# Nanobody variants against ketosteroid isomerase

The target is ketosteroid isomerase from bacteria. The site addressed here combines a helical patch bearing tyrosine, asparagine and valine with a strand surface rich in acidic side chains.

Target sequence: MDKHTAILKKAYYAMNVRDVDTALSMMHPEVCWSNGTEGGYVQGVTNVRDYWAKQWSIIDPDVEPLQFTNEGNGKITVDVRQVIRDMHENVVSDDTLKHVFLMKDGLIASMEVHKHGN

Starting nanobody (VHH) sequence: EVQLLESGGGEVQPGGSLRLSCAASGFTFSNYRMSWYRQAPGKQREWVSIIRRSGVATYAESVKGRFTISRDNAKNTLYLQMSSLRAEDTAVYYCARDSPYGKAGRLDGIDYWGQGTLVTVKP

Computed backbone of the complex, before any changes:
């Protein structure tokens, strides 16, 4: 298992148990993170923290990485299963989608979300 | 260090009740789904109940209506209230911290196990 895949597995685990500090420690301070709920991007770890805090106040996502594909040049594509529940435990979506990471110097430089058909 | 310390086991007559407790430490308890499992002599360890972060619970069919799982996040404690106990409930009961990737009832989805507490329902 390559170093970048190991870092991403750790980041997913941390995010799924709401260990924000561990998850953010794996990112460049100026990370570019896709805003999956509002569209566009969130720039920098401080803003990613705020984005997650807002997101987790209204939904309860579980994002399981299924397969990691090393594309070369620091690019890793991750197939994920994302199950989103509302605050009453109703499943509001259960989707397979792709996260595309750019890794730089052992840290996450960017993450993009690609949905079915993109 | 993650610790899960069960207590409350003992001997009871059929139809009796017991309350099991599991004191959790070494992790952010409120962020995890927590489970009870049990293992009767000579049998495989089996799932009893799971409680989600929200407090929503599900149960194995064999214990529905008799057992209630609950959690107190302020005290880092998981509970199992058992009532209408039967001889078939005799087992060592285990507190478990579920992996975020685990599915209810799957042993390979458990991160940490407690040491167990024995419940004996007399014949």
């Amino acid at each position: 298992m390559d170093k970048h895949t190991a870092i991403l597995k750790k980041a997913y685990y941390a995010m799924n148990v709401r260990d924000v500090d561990t998850a953010l420690s794996m990112m460049h301070p100026e990370v570019c993170w896709s805003n999956g709920t509002e569209g566009g991007y969130v720039q920098g770890v401080t803003n990613v923290r705020d984005y997650w805090a807002k997101q987790w106040s209204i939904i309860d996502p579980d994002v399981e990485p299924l397969q990691f594909t090393n594309e070369g040049n620091g690019k890793i594509t991750v197939d994920v299963r994302q199950v989103i529940r509302d605050m009453h435990e109703n499943v509001v979506s259960d989707d397979t989608l792709k996260h595309v990471f750019l890794m730089k110097d052992g840290l996450i430089a960017s993450m993009e979300v690609h949905k079915h058909g993109n | 260090e993650v610790q899960l310390l069960e207590s409350g086991g003992g001997e009871v007559q059929p139809g009796g009740s017991l309350r099991l407790s599991c004191a959790a430490s070494g992790f952010t308890f409120s962020n995890y789904r927590m489970s009870w499992y049990r293992q009767a002599p000579g049998k495989q360890r089996e799932w009893v109940s799971i409680i989600r972060r929200s407090g929503v619970a599900t149960y194995a069919e064999s214990v529905k209506g008799r057992f209630t799982i609950s959690r107190d996040n302020a005290k880092n404690t998981l509970y199992l209230q058992m009532s209408s106990l039967r001889a078939e409930d005799t087992a060592v009961y285990y507190c478990a911290r579920d992996s975020p990737y685990g599915k209810a009832g799957r042993l390979d989805g458990i991160d940490y196990w407690g040491q167990g507490t024995l419940v004996t329902v007399k014949p």

All structures, and all gains and losses in binding, are computed rather than measured. Residues are numbered sequentially along each chain, not by an antibody scheme. Each variant is built on and compared with the best design so far, called the reference.

1. What does Y101F do in CDR3, where the binder's Tyr101 hydrogen-bonds to the backbone of target Tyr13 and lies against Tyr13, Glu64 and Pro65? Computed binding goes down. The variant cannot be placed reliably on the target, but phenylalanine lacks only the hydroxyl, so that group probably helps seat the ring.

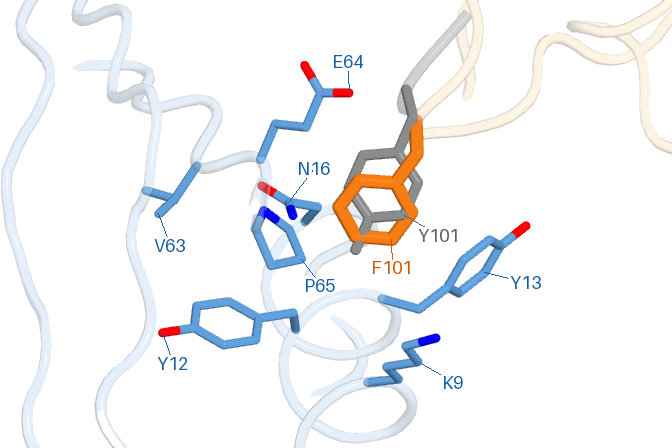
Y101F overlaid on the reference pose, with the old side chain gray, the new one orange and target residues, including Tyr13, Glu64 and Pro65, blue. These views use one predicted model apiece and draw its polar contacts as dashes; the text follows the consensus of the predictions, so the two can differ.

2. How does N31L fare in CDR1, where Asn31 touches target Val17 and hydrogen-bonds to its backbone? It lowers computed binding, and no dependable pose emerges. Leucine is similar in size but has no amide to make that bond, a likely cause.

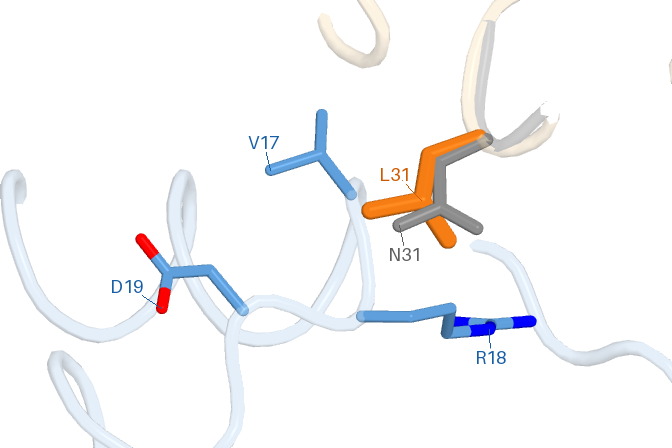
N31L overlaid on the reference pose, beside target Val17, Arg18 and Asp19.

3. What follows from R53L in CDR2, where Arg53 forms salt bridges with target Asp60 and Asp62 but sits near the like-charged Arg18? Computed binding falls, and the pose is uncertain. The two salt bridges seem to be worth more than any relief from repulsion.

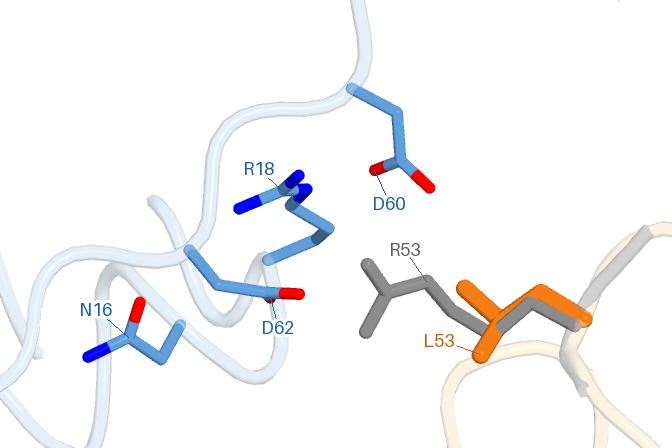
R53L overlaid on the reference pose, near target Arg18, Asp60 and Asp62.

4. What about R52T next door, where Arg52 pairs with target Asp62 and Glu89 and rests against the positive Arg85? Computed binding holds about level, and the reference stays. Thr52 only grazes Glu89, and binder Arg97 loses its hydrogen bond to target Tyr13. Lost attraction and relieved repulsion may roughly cancel in this design.

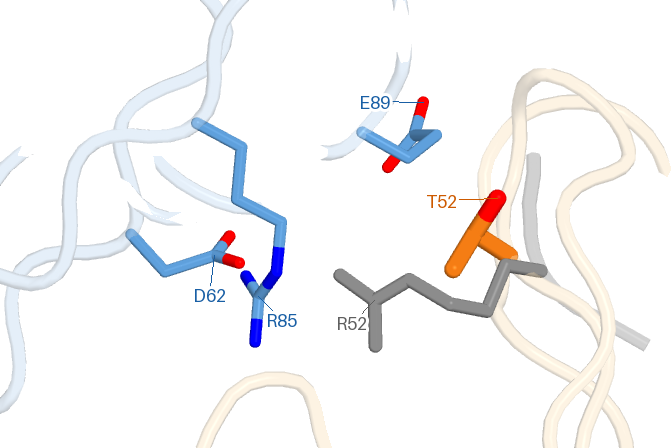
R52T with target Asp62, Arg85 and Glu89.

5. What happens with S54R, which replaces a CDR2 serine that touches and hydrogen-bonds to target Glu89? Computed binding goes up sharply, making this variant the reference. Arg54 lies against target Met87 and Glu89, the backbones of binder residues 53, 54 and 56 all hydrogen-bond to Glu89, and Asn31 gains contact with target Arg18. The long side chain probably covers more surface and helps settle the loop, with a charge suited to its acidic surroundings.

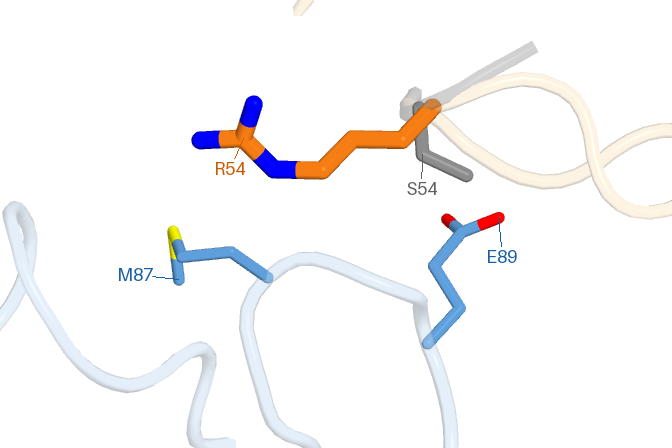
S54R with target Met87 and Glu89.

6. What is the effect of P100L in CDR3, where Pro100 nestles against target Tyr13, Asn16 and Val17? The drop in computed binding is large, and no trustworthy pose remains. Proline's compact ring likely fits this helical patch while restraining the loop, whereas leucine is bulkier and more flexible.

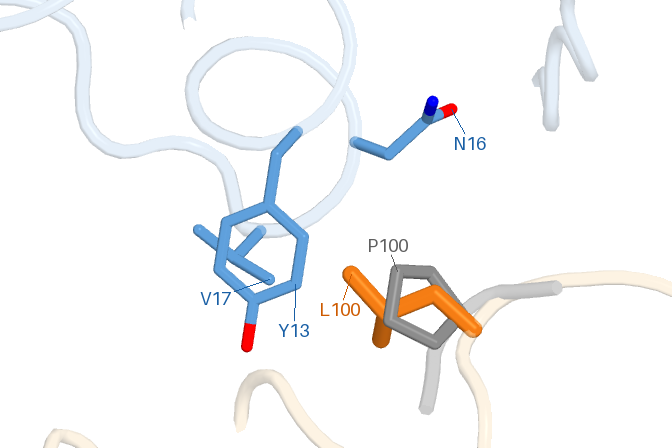
P100L with target Tyr13, Asn16 and Val17.

7. How does Y101D fare, given that Tyr101 keeps its initial contacts and now also hydrogen-bonds to target Asn16? Computed binding goes down. Asp101 hardly reaches target Tyr13, and although binder Asp111 gains contact there, Arg52 loses its packing against target Glu89. Aspartate probably covers too little surface, and its charge may be unwelcome near target Glu64.

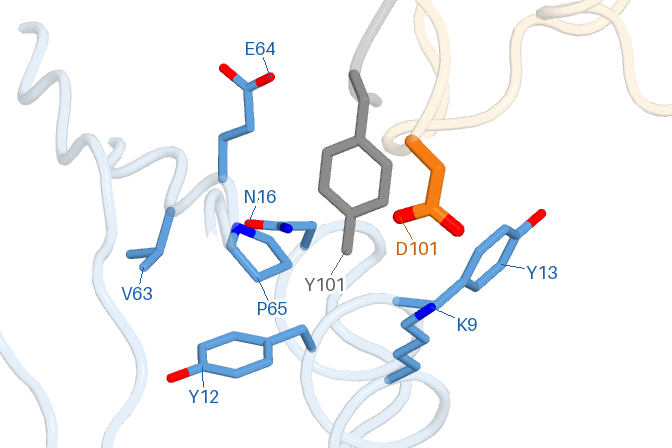
Y101D with target residues including Tyr13, Asn16, Glu64 and Pro65.

8. What does R54H do, where Arg54 lies along target Met87 and Glu89 and bonds to the latter through its backbone? Computed binding declines. His54 keeps both Glu89 contacts but misses Met87, and binder Arg53 loses its backbone bond to Glu89. Shorter and mostly neutral, histidine appears to lack the reach or charge that suits this spot.

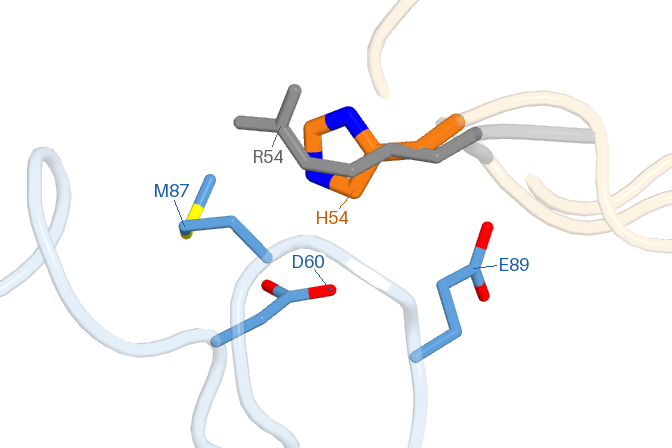
R54H with target Asp60, Met87 and Glu89.

9. How does R53L behave in the present reference, where Arg53 supplements its two salt bridges with hydrogen bonds to target Asn16 and Glu89? Computed binding goes down steeply, again without a reliable pose. Leucine can neither pair with the aspartates nor bond to the Asn16 backbone, which plausibly explains the loss.

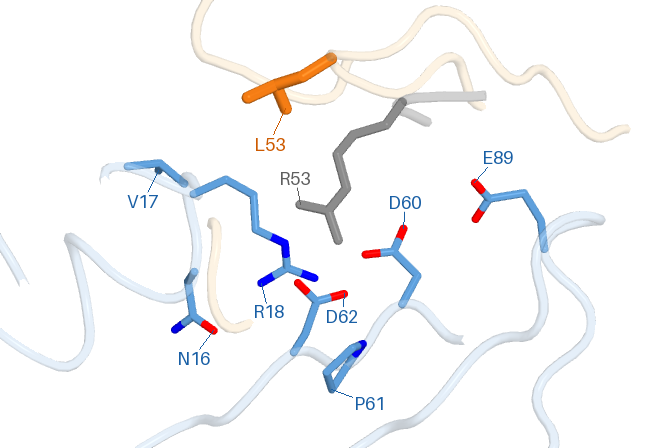
R53L with target residues including Asn16, Asp60, Asp62 and Glu89.

10. What comes of S99A, at a CDR3 serine with no lasting target contact? Computed binding rises, and the replacement joins S54R in the reference. Ala99 only brushes target Tyr13, but binder Tyr32 and Asp111 now rest against that residue. Binder Tyr101 gives up its Tyr13 contacts and trades its hydrogen bond to target Asn16 for packing. The benefit may be indirect, through loop shape, though these mixed changes do not clearly explain it.

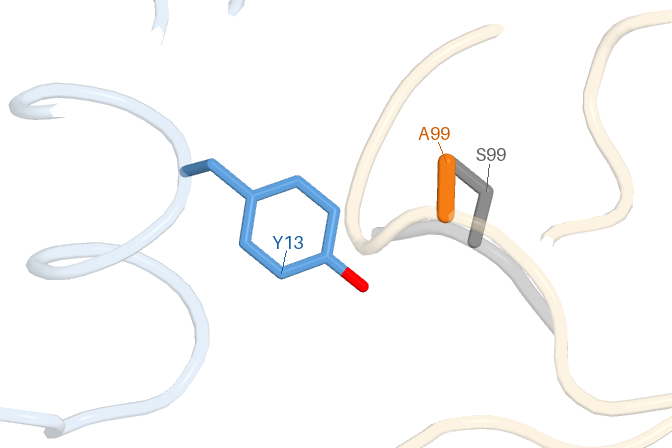
S99A with target Tyr13.

11. What does R52Q do, with Arg52 still bridging target Asp62 and Glu89 and leaning on Arg85? Computed binding falls a long way. Gln52 touches Glu89 but forms no salt bridge, and binder Tyr32 and Asp111 lose their packing on target Tyr13. Binder Arg33 and Lys103 also end up near the like-charged target Arg85 and Arg81, respectively. Lost charge pairing may contribute, but threonine was tolerated earlier, so the cost seems to depend on the replacement or the surrounding design.

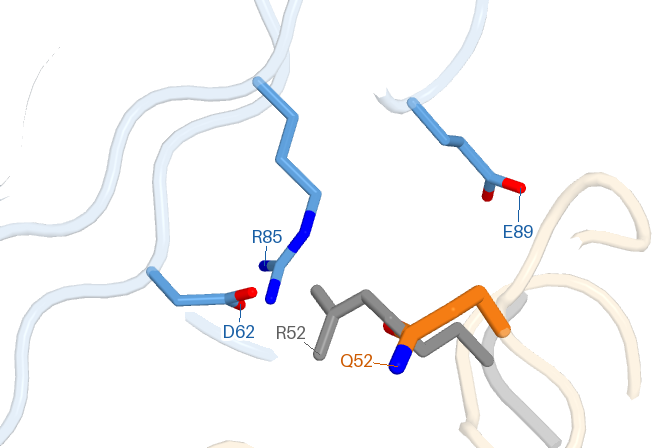
R52Q with target Asp62, Arg85 and Glu89.

12. And R52H, which puts a ring in place of the same arginine beside target Asp62, Arg85 and Glu89? This too sends computed binding far down. His52 makes only glancing contact with Arg85 and Glu89, and binder Asp111 no longer packs against target Tyr13. In this reference, arginine's length and charge appear hard to replace.

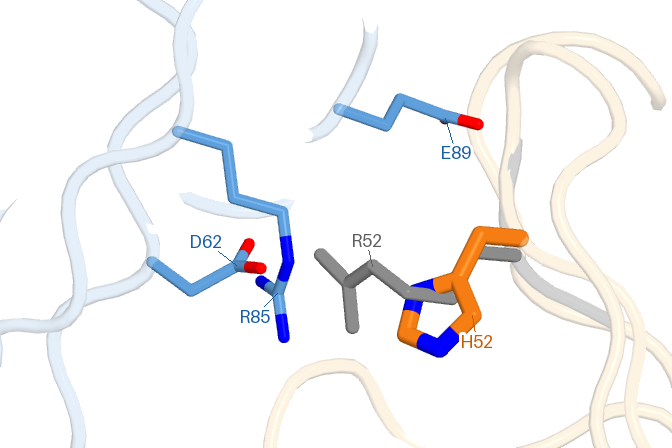
R52H with target Asp62, Arg85 and Glu89.

13. What results from Y101I, now that Tyr101 lies against target Asn16, Glu64 and Pro65? Computed binding drops heavily, and the variant's placement is unresolved. Taken with phenylalanine and aspartate, isoleucine suggests that this position prefers a flat ring with a polar tip.

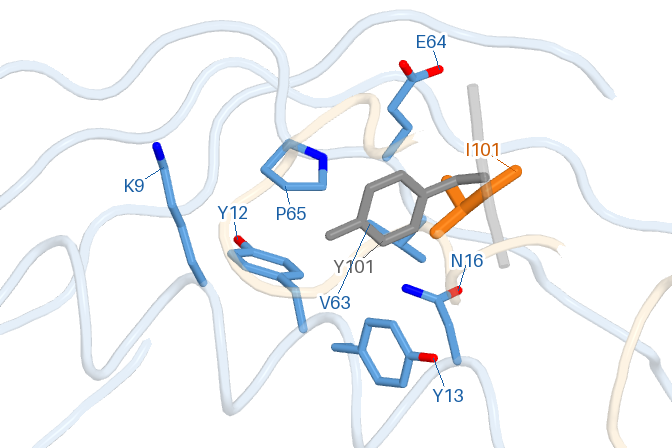
Y101I overlaid on the reference pose, near target Asn16, Glu64 and Pro65.

14. How does V56G fare in CDR2, where Val56 touches target Glu89 and bonds to it through its backbone? Computed binding goes up, and this variant becomes the reference. Gly56 scarcely meets Glu89, binder Arg53 and Arg54 lose their backbone bonds to it, and Arg52 loses its salt bridge to target Asp62. These losses do not explain the gain. Glycine's flexibility may let the loop sit with less strain.

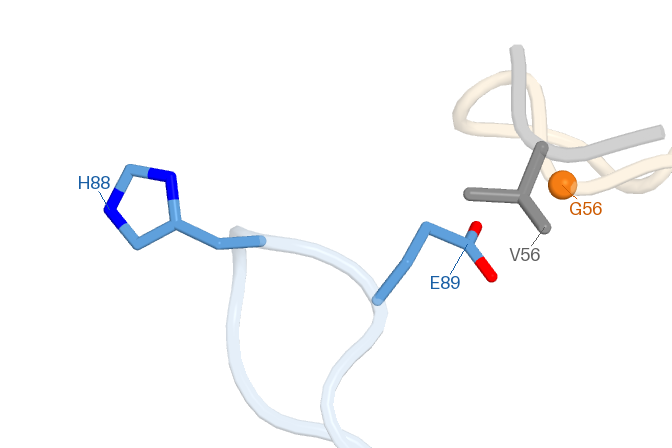
V56G with target His88 and Glu89.

15. What happens with R54N, where Arg54 now forms a salt bridge with target Asp60 as well as touching Met87 and Glu89? Computed binding goes down. Asn54 hydrogen-bonds to Asp60 and touches Glu89 but not Met87, while binder Arg97 and Asp111 gain contacts with target Tyr13. As with serine and histidine, less reach and no full positive charge are the likely drawbacks.

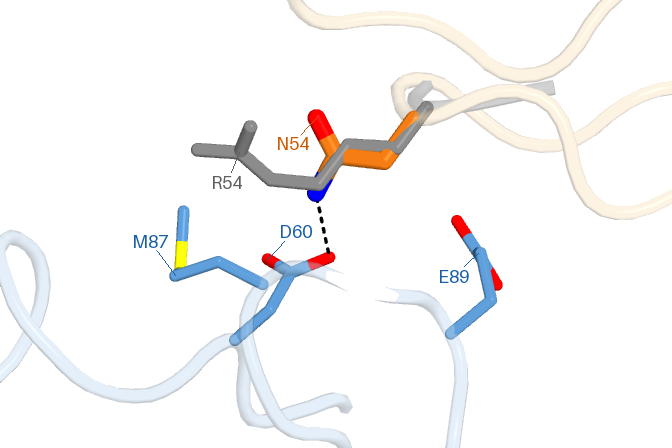
R54N with target Asp60, Met87 and Glu89.

The best design overall carries S54R/V56G/S99A. Its computed binding is far above that of the start, and its interface is predicted with confidence.

Final sequence: EVQLLESGGGEVQPGGSLRLSCAASGFTFSNYRMSWYRQAPGKQREWVSIIRRRGGATYAESVKGRFTISRDNAKNTLYLQMSSLRAEDTAVYYCARDAPYGKAGRLDGIDYWGQGTLVTVKP

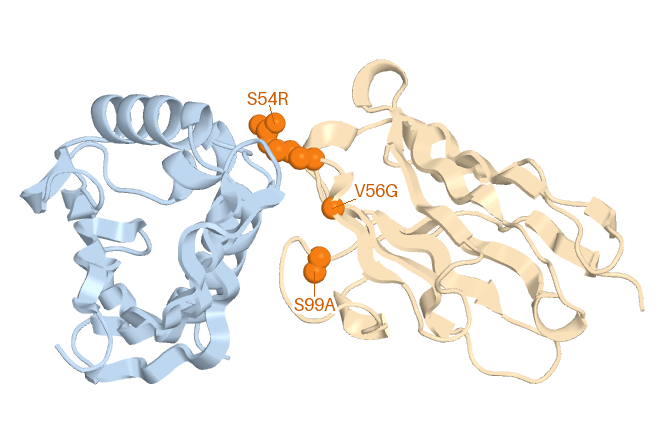
The final complex, with the target pale blue, the binder pale orange and the side chains that differ from the start as orange spheres.

On the target's acidic surface, the predictions favor three arginines in the binder's CDR2. Arg52 pairs with target Glu89, Arg53 with Asp60 and Asp62, and Arg54 with Asp60 while also covering Met87. Around the helical patch, they favor specific shapes and polar groups: an amide at binder position 31 for the backbone of target Val17, proline at 100 against Tyr13, Asn16 and Val17, and tyrosine at 101 spanning Asn16, Glu64 and Pro65. Glycine at 56 and alanine at 99 are preferred although they make little contact themselves.

The predictions argue against leucine at 31, 53 or 100, shorter side chains at 54, and phenylalanine, aspartate or isoleucine at 101. Glutamine and histidine are also disfavored at 52, where threonine was tolerated in the starting design but not tried in later ones.